Researcher: This site on an Fe-S oxidoreductase from Nitrosopumilaceae combines an exposed strand edge, hydrophobic side chains and charged groups. How can a minibinder cover the greasy parts while satisfying the polar ones?

The target is: MQENLNSSHWKGLCEKCDHKSCCNDYVTPFVTALEYEQLSKLSNKDFADPVLINGINGYALKKKKNSEECIFWDREKGCTVYEKRPFDCKVFPFDIYKIDGKYTWVVYSCNPESDWSWSEGLLQVLEKDAITMDLLEHIDAFSDLGRLESSDKSYDFVILREVILPK

The starting 64-residue binder is: MKLEITREDGVVTLRLTGDNARVEVAIPDNGEPAIITINAKKNAEYEAKRLFREGLRYLREERQ

Structure prediction before any mutation:
Amino acid sequence: MQENLNSSHWKGLCEKCDHKSCCNDYVTPFVTALEYEQLSKLSNKDFADPVLINGINGYALKKKKNSEECIFWDREKGCTVYEKRPFDCKVFPFDIYKIDGKYTWVVYSCNPESDWSWSEGLLQVLEKDAITMDLLEHIDAFSDLGRLESSDKSYDFVILREVILPK
Amino acid sequence: MKLEITREDGVVTLRLTGDNARVEVAIPDNGEPAIITINAKKNAEYEAKRLFREGLRYLREERQ
């Protein structure tokens, strides 16, 4: 049983979340090129479709044939690549957006039970271990779109703080 | 959200248009990488990401 870093930080979130839509529903996780390389060391399956996103290489995870189950999901063991999950899978319900030129932690409001102050230890671990240059390139690709107008509408997430990148 | 799908010359093109963001997904039937183009207004990053997620879903379905 893998309970160390992954289970202790996520125990309340994953165990209480009945949706698990990133694993067993129509949601399609995004995978960076570095993450794809790491997953390829664990599996010879054709597990992802290549994509080019605003000029940046990446991948979209596949489902099992005729199924909504993630190709890495096992009904008894859970995610068979849990320790090497893409950032997209590790981070939920948190995410990183580039807001006003700054990489910014947000949390989606899908789990109202938690005071977000508990998340600081988790965010610090992610900042040290999970943020790669190719991830930042993909975040930039969402943010660098030639927008001329700002909006006061901030929907469906709570801004937490600026990301602290490792030196 | 508006969805337009065109199929021309071996490429399926999806155009997802929201109030403040647009995502276009061009999917070649020859297995080459799909090309995803994202445009969004400032402060529309959440909407852009939602349209992007929807685009990834259609890509998966199109390619099995």

Modeller: All structures and binding effects here are computed predictions, not measurements. Initially, the binder's fourth strand pairs with the backbone of target Pro50, Leu52 and Asn54, while its helix lies across the neighbouring surface. Each round is compared with the incumbent, the best design so far.

Researcher: What about replacing binder alanine 40 to tryptophan and glutamate 45 to phenylalanine?

Modeller: Ala40, on the pairing strand, grazes target Leu145, and helical Glu45 rests against target Tyr97. Predicted binding is reduced. The binder shifts, with Phe45 against target Tyr97 and Leu145, while binder Phe52 loses target Phe30 and binder Arg53 loses its salt bridge to Asp88. The added bulk may unseat the helix.

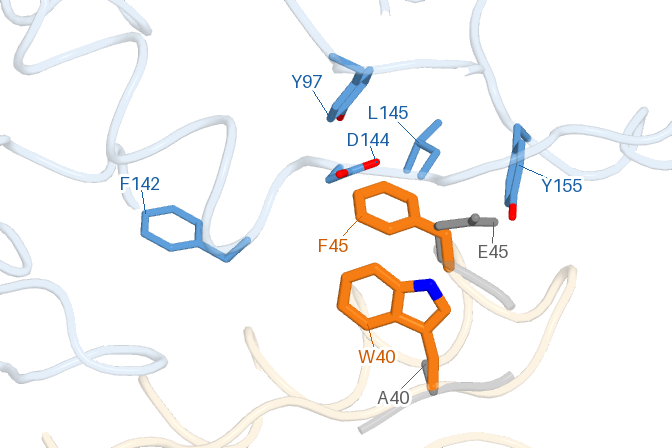
Alanine 40 to tryptophan and glutamate 45 to phenylalanine near target Tyr97, Phe142 and Leu145, with the old binder overlaid on the new pose, old side chains gray, new ones orange and target residues blue. Dashes in these pictures mark polar contacts in a single prediction; the discussion ignores those that don't recur across predictions.

Researcher: And arginine 60 to asparagine, late in the helix?

Modeller: Arg60 hydrogen-bonds to target Thr28 and the Tyr26 backbone, lies against Lys62 and Lys63, and pairs with Glu68. Predicted binding is improved, making this the incumbent. Asn60 keeps target Thr28 and Lys63 and bonds to the Leu61 backbone, while binder Arg53 and Arg63 gain salt bridges to target Asp95 and Asp49, respectively. A short, neutral amide probably sits more comfortably beside the lysines.

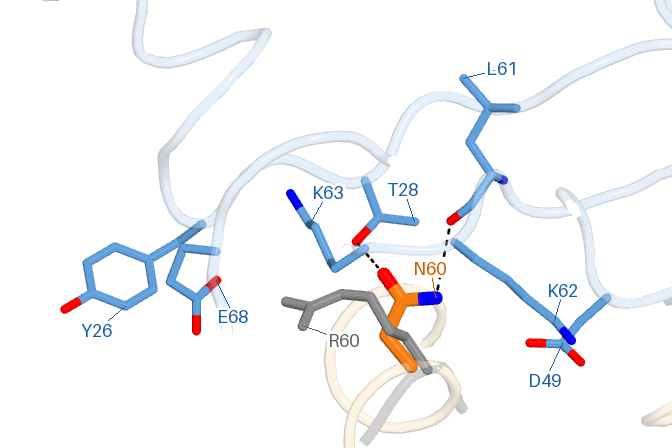
Arginine 60 to asparagine near target Thr28, Leu61 and Lys63.

Researcher: How do lysine 41 to tyrosine and lysine 42 to asparagine fare?

Modeller: In this binder loop, Lys41 skims target residues 149 to 151, and Lys42 makes backbone hydrogen bonds with Glu149 and Ser151. Predicted binding is essentially unchanged, so the incumbent stays. Both new residues only brush the target, suggesting those backbone bonds contribute little.

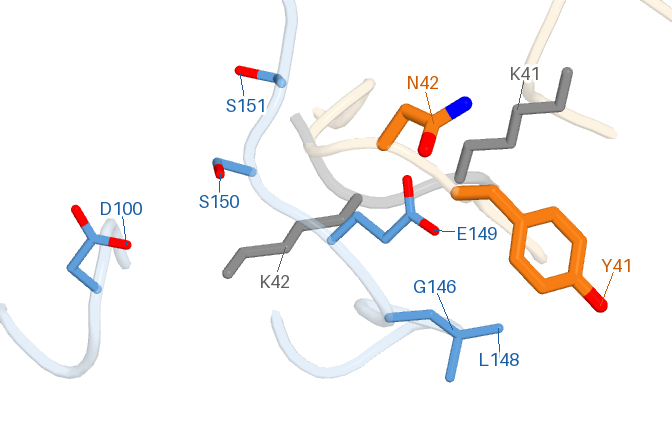
Lysine 41 to tyrosine and lysine 42 to asparagine near target Leu148, Glu149 and Ser151.

Researcher: What of arginine 53 to glutamate with leucine 59 to tyrosine, both helical?

Modeller: Arg53 bridges to target Asp88 and Asp95; Leu59 lightly touches Asp49, Val51 and Ala60. This is a far poorer predicted binder. It adopts a different pose, with Glu53 pairing with target Lys63 and Tyr59 lacking a stable partner. Repulsion from the aspartates is plausible, though the two replacements are not separated.

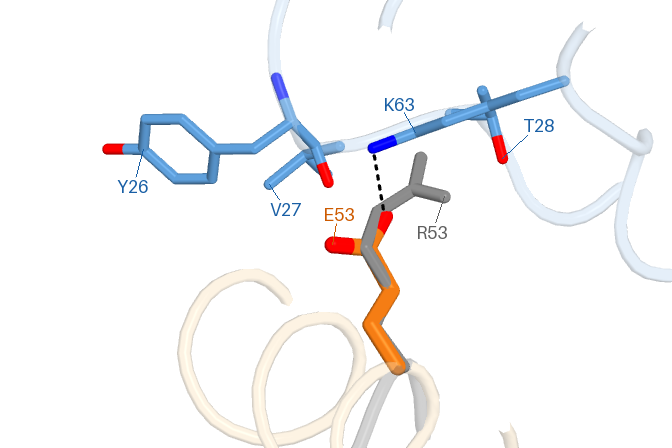
Arginine 53 to glutamate near target Thr28 and Lys63, with the old binder overlaid on the new pose.

Researcher: And phenylalanine 52 to valine?

Modeller: From mid-helix, Phe52 nestles against target Phe30, Ile53 and Phe142. The replacement is predicted to be harmful. Val52 reaches only Phe142, so it seems too small to span this hydrophobic patch, and contacts gained elsewhere do not compensate.

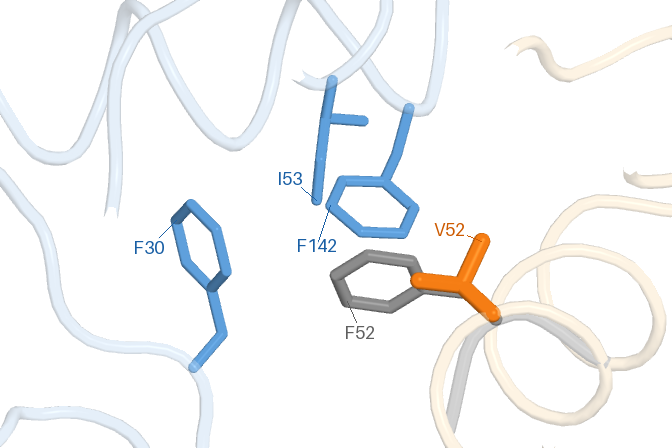
Phenylalanine 52 to valine near target Phe30, Ile53 and Phe142.

Researcher: What happens with isoleucine 35 to methionine and arginine 63 to tyrosine?

Modeller: Strand residue Ile35 grazes target Leu52, and Arg63, at the helix end, forms a salt bridge with target Asp49. Predicted binding is greatly reduced. The variant cannot be placed reliably, so its contacts are unknown. Losing the charge pair may contribute.

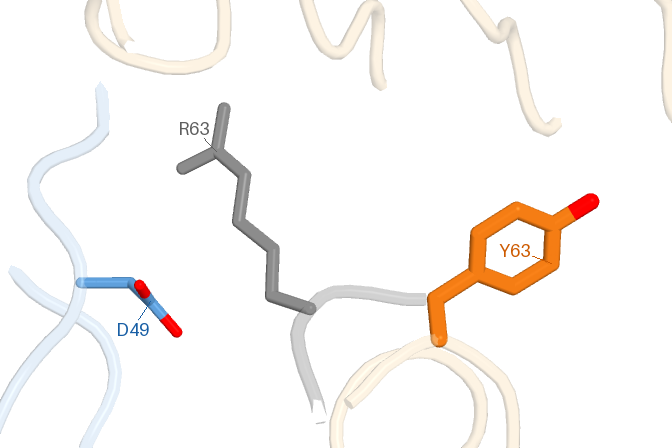
Arginine 63 to tyrosine near target Asp49, with the variant overlaid on the earlier pose.

Researcher: How about lysine 49 to arginine?

Modeller: Helical Lys49 pairs with target Asp95 and lies along Tyr97 and Phe142. The replacement is predicted to be harmless, but is not adopted. Arg49 keeps those contacts and adds a hydrogen bond to the target's Ile96 backbone. Either residue apparently supplies a positive tip for the acid and a hydrocarbon stem for the rings.

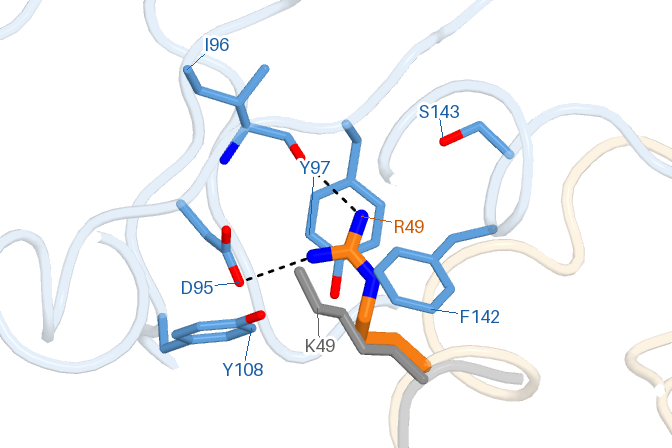
Lysine 49 to arginine near target Asp95, Ile96, Tyr97 and Phe142.

Researcher: And leucine 14 to isoleucine with glutamate 61 to arginine?

Modeller: Leu14, on the second strand, has no persistent target contact, while helical Glu61 sits near the similarly charged target Glu68. This is a better predicted binder, and both replacements carry forward. Ile14 still has no partner, but Arg61 forms a salt bridge with Glu68. Turning repulsion into attraction is the likelier explanation, although Ile14 could matter through the fold.

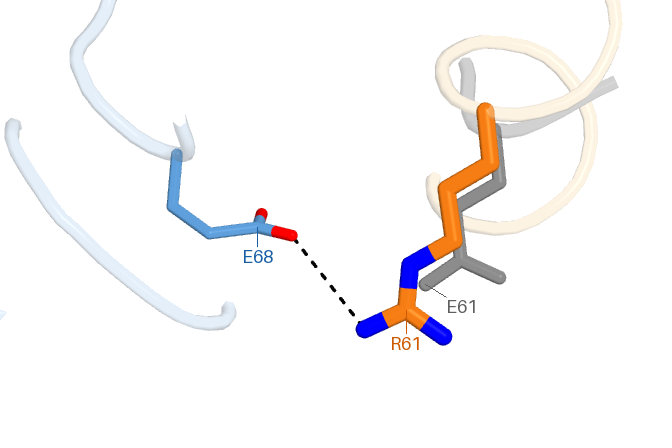
Glutamate 61 to arginine near target Glu68.

Researcher: What do alanine 48 to isoleucine and arginine 53 to alanine do in the helix?

Modeller: Ala48 sits against target Phe142, and Arg53 pairs with Asp88 and Asp95. Predicted binding is sharply reduced. The pose shifts, Ile48 only skims Phe142, and Ala53 holds no lasting contact. Crowding at 48, lost charge at 53, or both could be responsible.

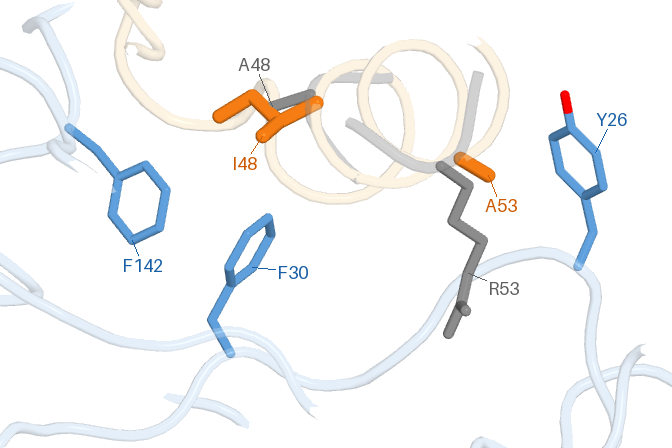
Alanine 48 to isoleucine and arginine 53 to alanine near target Tyr26, Phe30 and Phe142, with the old binder overlaid on the new pose.

Researcher: What about lysine 49 to isoleucine plus leucine 59 to histidine?

Modeller: Lys49 engages target Asp95, Tyr97 and Phe142, whereas Leu59 just brushes Asp49, Val51 and Ala60. The pair is predicted to be very harmful. No trustworthy pose emerges to explain it, though isoleucine cannot preserve the salt bridge.

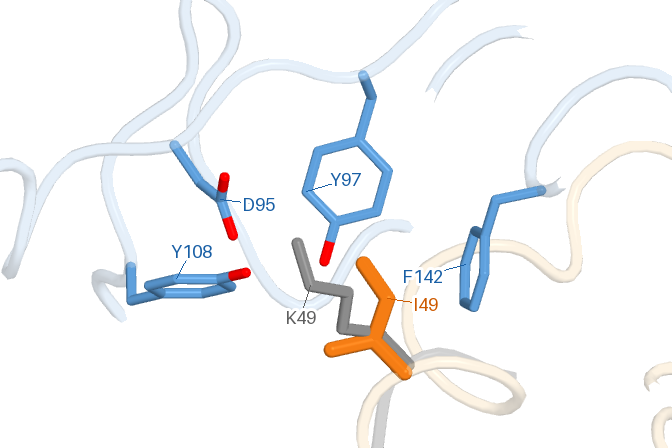
Lysine 49 to isoleucine near target Asp95, Tyr97 and Phe142, with the variant overlaid on the earlier pose.

Researcher: And alanine 40 to glutamate with arginine 53 to asparagine?

Modeller: In the incumbent, Ala40 rests on target Leu145 and Arg53 bridges to Asp88 and Asp95. Predicted binding is reduced. Glu40 makes backbone bonds with target residues 146 to 148, and Asn53 bonds to the Thr28 backbone, but binder Asn60 loses Thr28. The new hydrogen bonds may not repay the lost salt bridges.

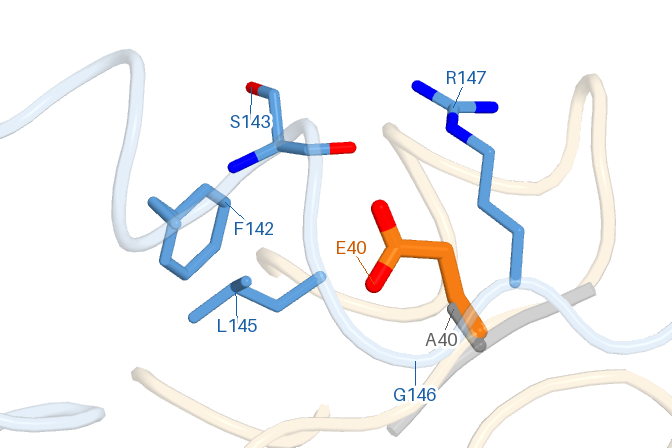
Alanine 40 to glutamate near target Leu145, Gly146 and Arg147.

Researcher: How does glutamate 45 to tryptophan compare?

Modeller: Glu45 lies against target Tyr97. Predicted binding is about the same, and the incumbent remains. Trp45 leans on target Phe142 instead, apparently trading one contact for another of similar worth.

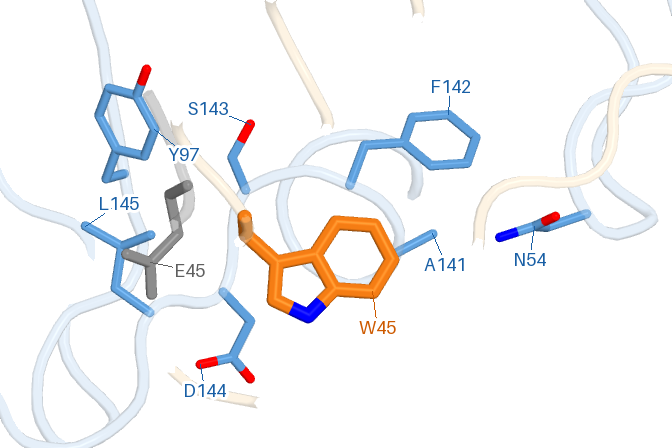
Glutamate 45 to tryptophan near target Tyr97 and Phe142.

Researcher: And alanine 40 to tryptophan alone?

Modeller: Ala40 contacts target Leu145. The variant is a poorer predicted binder. Trp40 meets target Phe142, while binder Ile38 loses Leu145. This isolates a replacement from the first round and suggests that bulk here disturbs neighbouring packing.

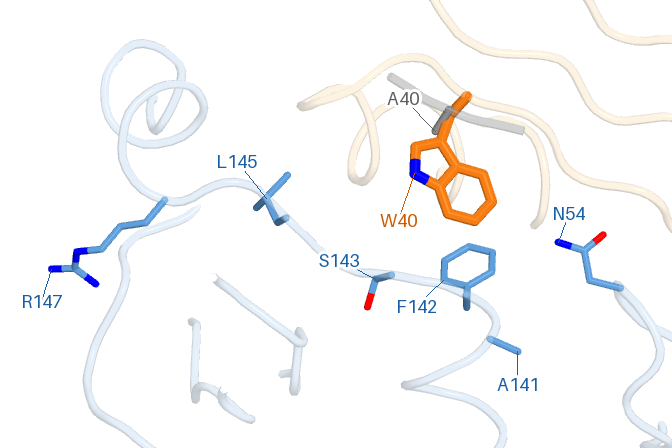
Alanine 40 to tryptophan near target Phe142 and Leu145.

Researcher: What of alanine 40 to glycine with arginine 53 to lysine?

Modeller: Again, Ala40 touches target Leu145, and Arg53 pairs with Asp88 and Asp95. Together the replacements are predicted to be helpful, giving a new incumbent. Gly40 only grazes Leu145; Lys53 keeps the Asp88 bridge and bonds to the target's Thr28 backbone. Lysine may fit this polar spot better, or glycine may relax the strand, but neither can be credited alone.

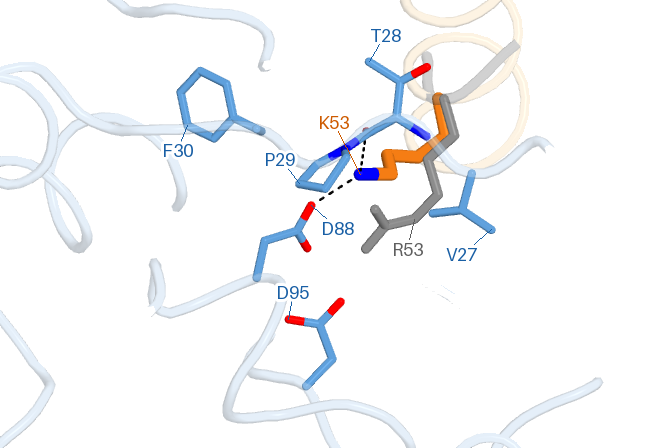
Arginine 53 to lysine near target Thr28, Asp88 and Asp95.

Researcher: How about lysine 41 to arginine and phenylalanine 52 to aspartate?

Modeller: Lys41 now skims target Leu145, while Phe52 covers Phe30, Ile53 and Phe142. Predicted binding is greatly reduced, with no dependable pose. Burying a carboxylate in that hydrophobic patch would probably be costly, although Arg41's share is unknown.

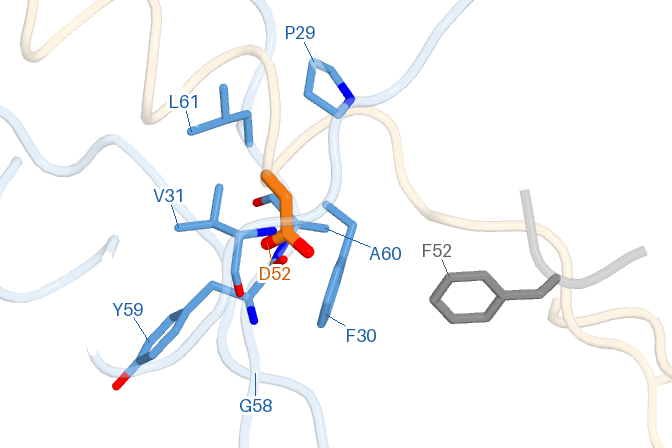
Phenylalanine 52 to aspartate near target Phe30 and Ala60, with the variant overlaid on the earlier pose.

Researcher: And proline 33 to methionine with lysine 49 to alanine?

Modeller: Loop residue Pro33 rests on target Pro50, and Lys49 engages Asp95, Tyr97 and Phe142. This is a much poorer predicted binder. Met33 spreads over target Pro50, Val51 and Leu52, but Ala49 loses the salt bridge and scarcely reaches the rings. That loss is the likelier cause, consistent with the rounds placing arginine and isoleucine there.

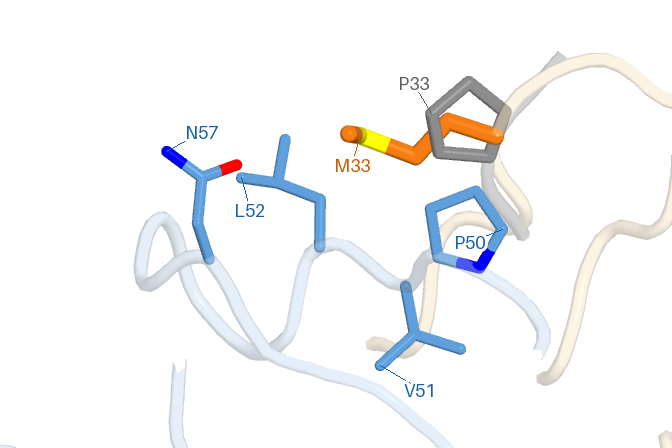
Proline 33 to methionine near target Pro50, Val51 and Leu52.

Researcher: What follows from asparagine 39 to aspartate and lysine 53 to glutamine?

Modeller: Strand residue Asn39 brushes target Leu145, and Lys53 holds Asp88 and the Thr28 backbone. Predicted binding is reduced. Asp39 still brushes Leu145, Gln53 makes only glancing contacts, and binder Leu56 loses target Phe30. Removing the positive charge at 53 again seems costly, though Asp39 may contribute.

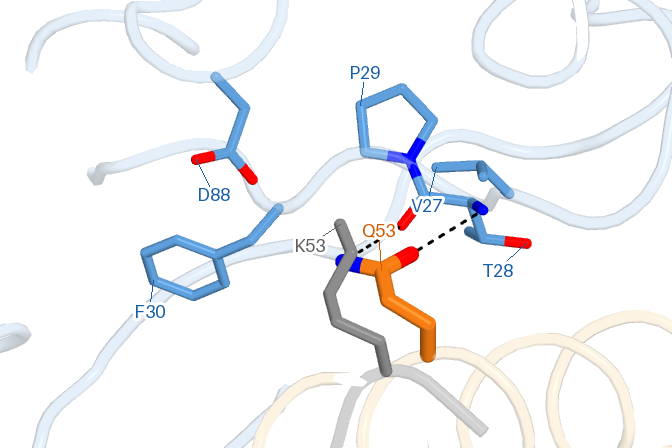
Lysine 53 to glutamine near target Thr28, Phe30 and Asp88.

Researcher: Which design is best overall?

Modeller: The incumbent carrying Ile14, Gly40, Lys53, Asn60 and Arg61 is a far better predicted binder than the start, with a confidently modelled interface.

Its sequence is: MKLEITREDGVVTIRLTGDNARVEVAIPDNGEPAIITINGKKNAEYEAKRLFKEGLRYLNRERQ

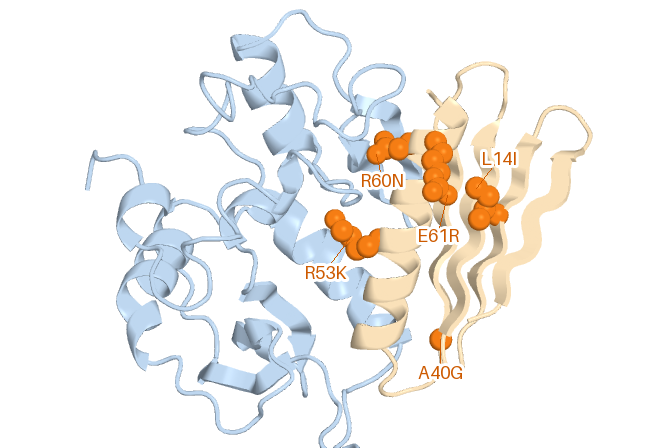
The final complex, with the target pale blue, the binder pale orange and side chains that differ from the start as orange spheres.

Researcher: What does this target want from a binder?

Modeller: The predictions favor a strand paired with the target's edge through binder Ala34, Ile36 and Ile38, beside a helix that puts Tyr46 and Leu56 against target aromatic rings, though none of these positions is varied. At binder position 52, they favor a large hydrophobic side chain spanning target Phe30, Ile53 and Phe142.

Around that core, they favor lysine or arginine at binder positions 49 and 53, facing target Asp95 and Asp88, and a short, neutral amide at 60. Arginines at 61 and 63 appear to suit target Glu68 and Asp49, and binder position 40 is best kept small. Binder positions 41, 42 and 45 tolerate some change.

They argue against tryptophan at 40, a small or acidic residue at 52, and removing the positive charge at 49 or 53, although the evidence on charge comes from paired replacements.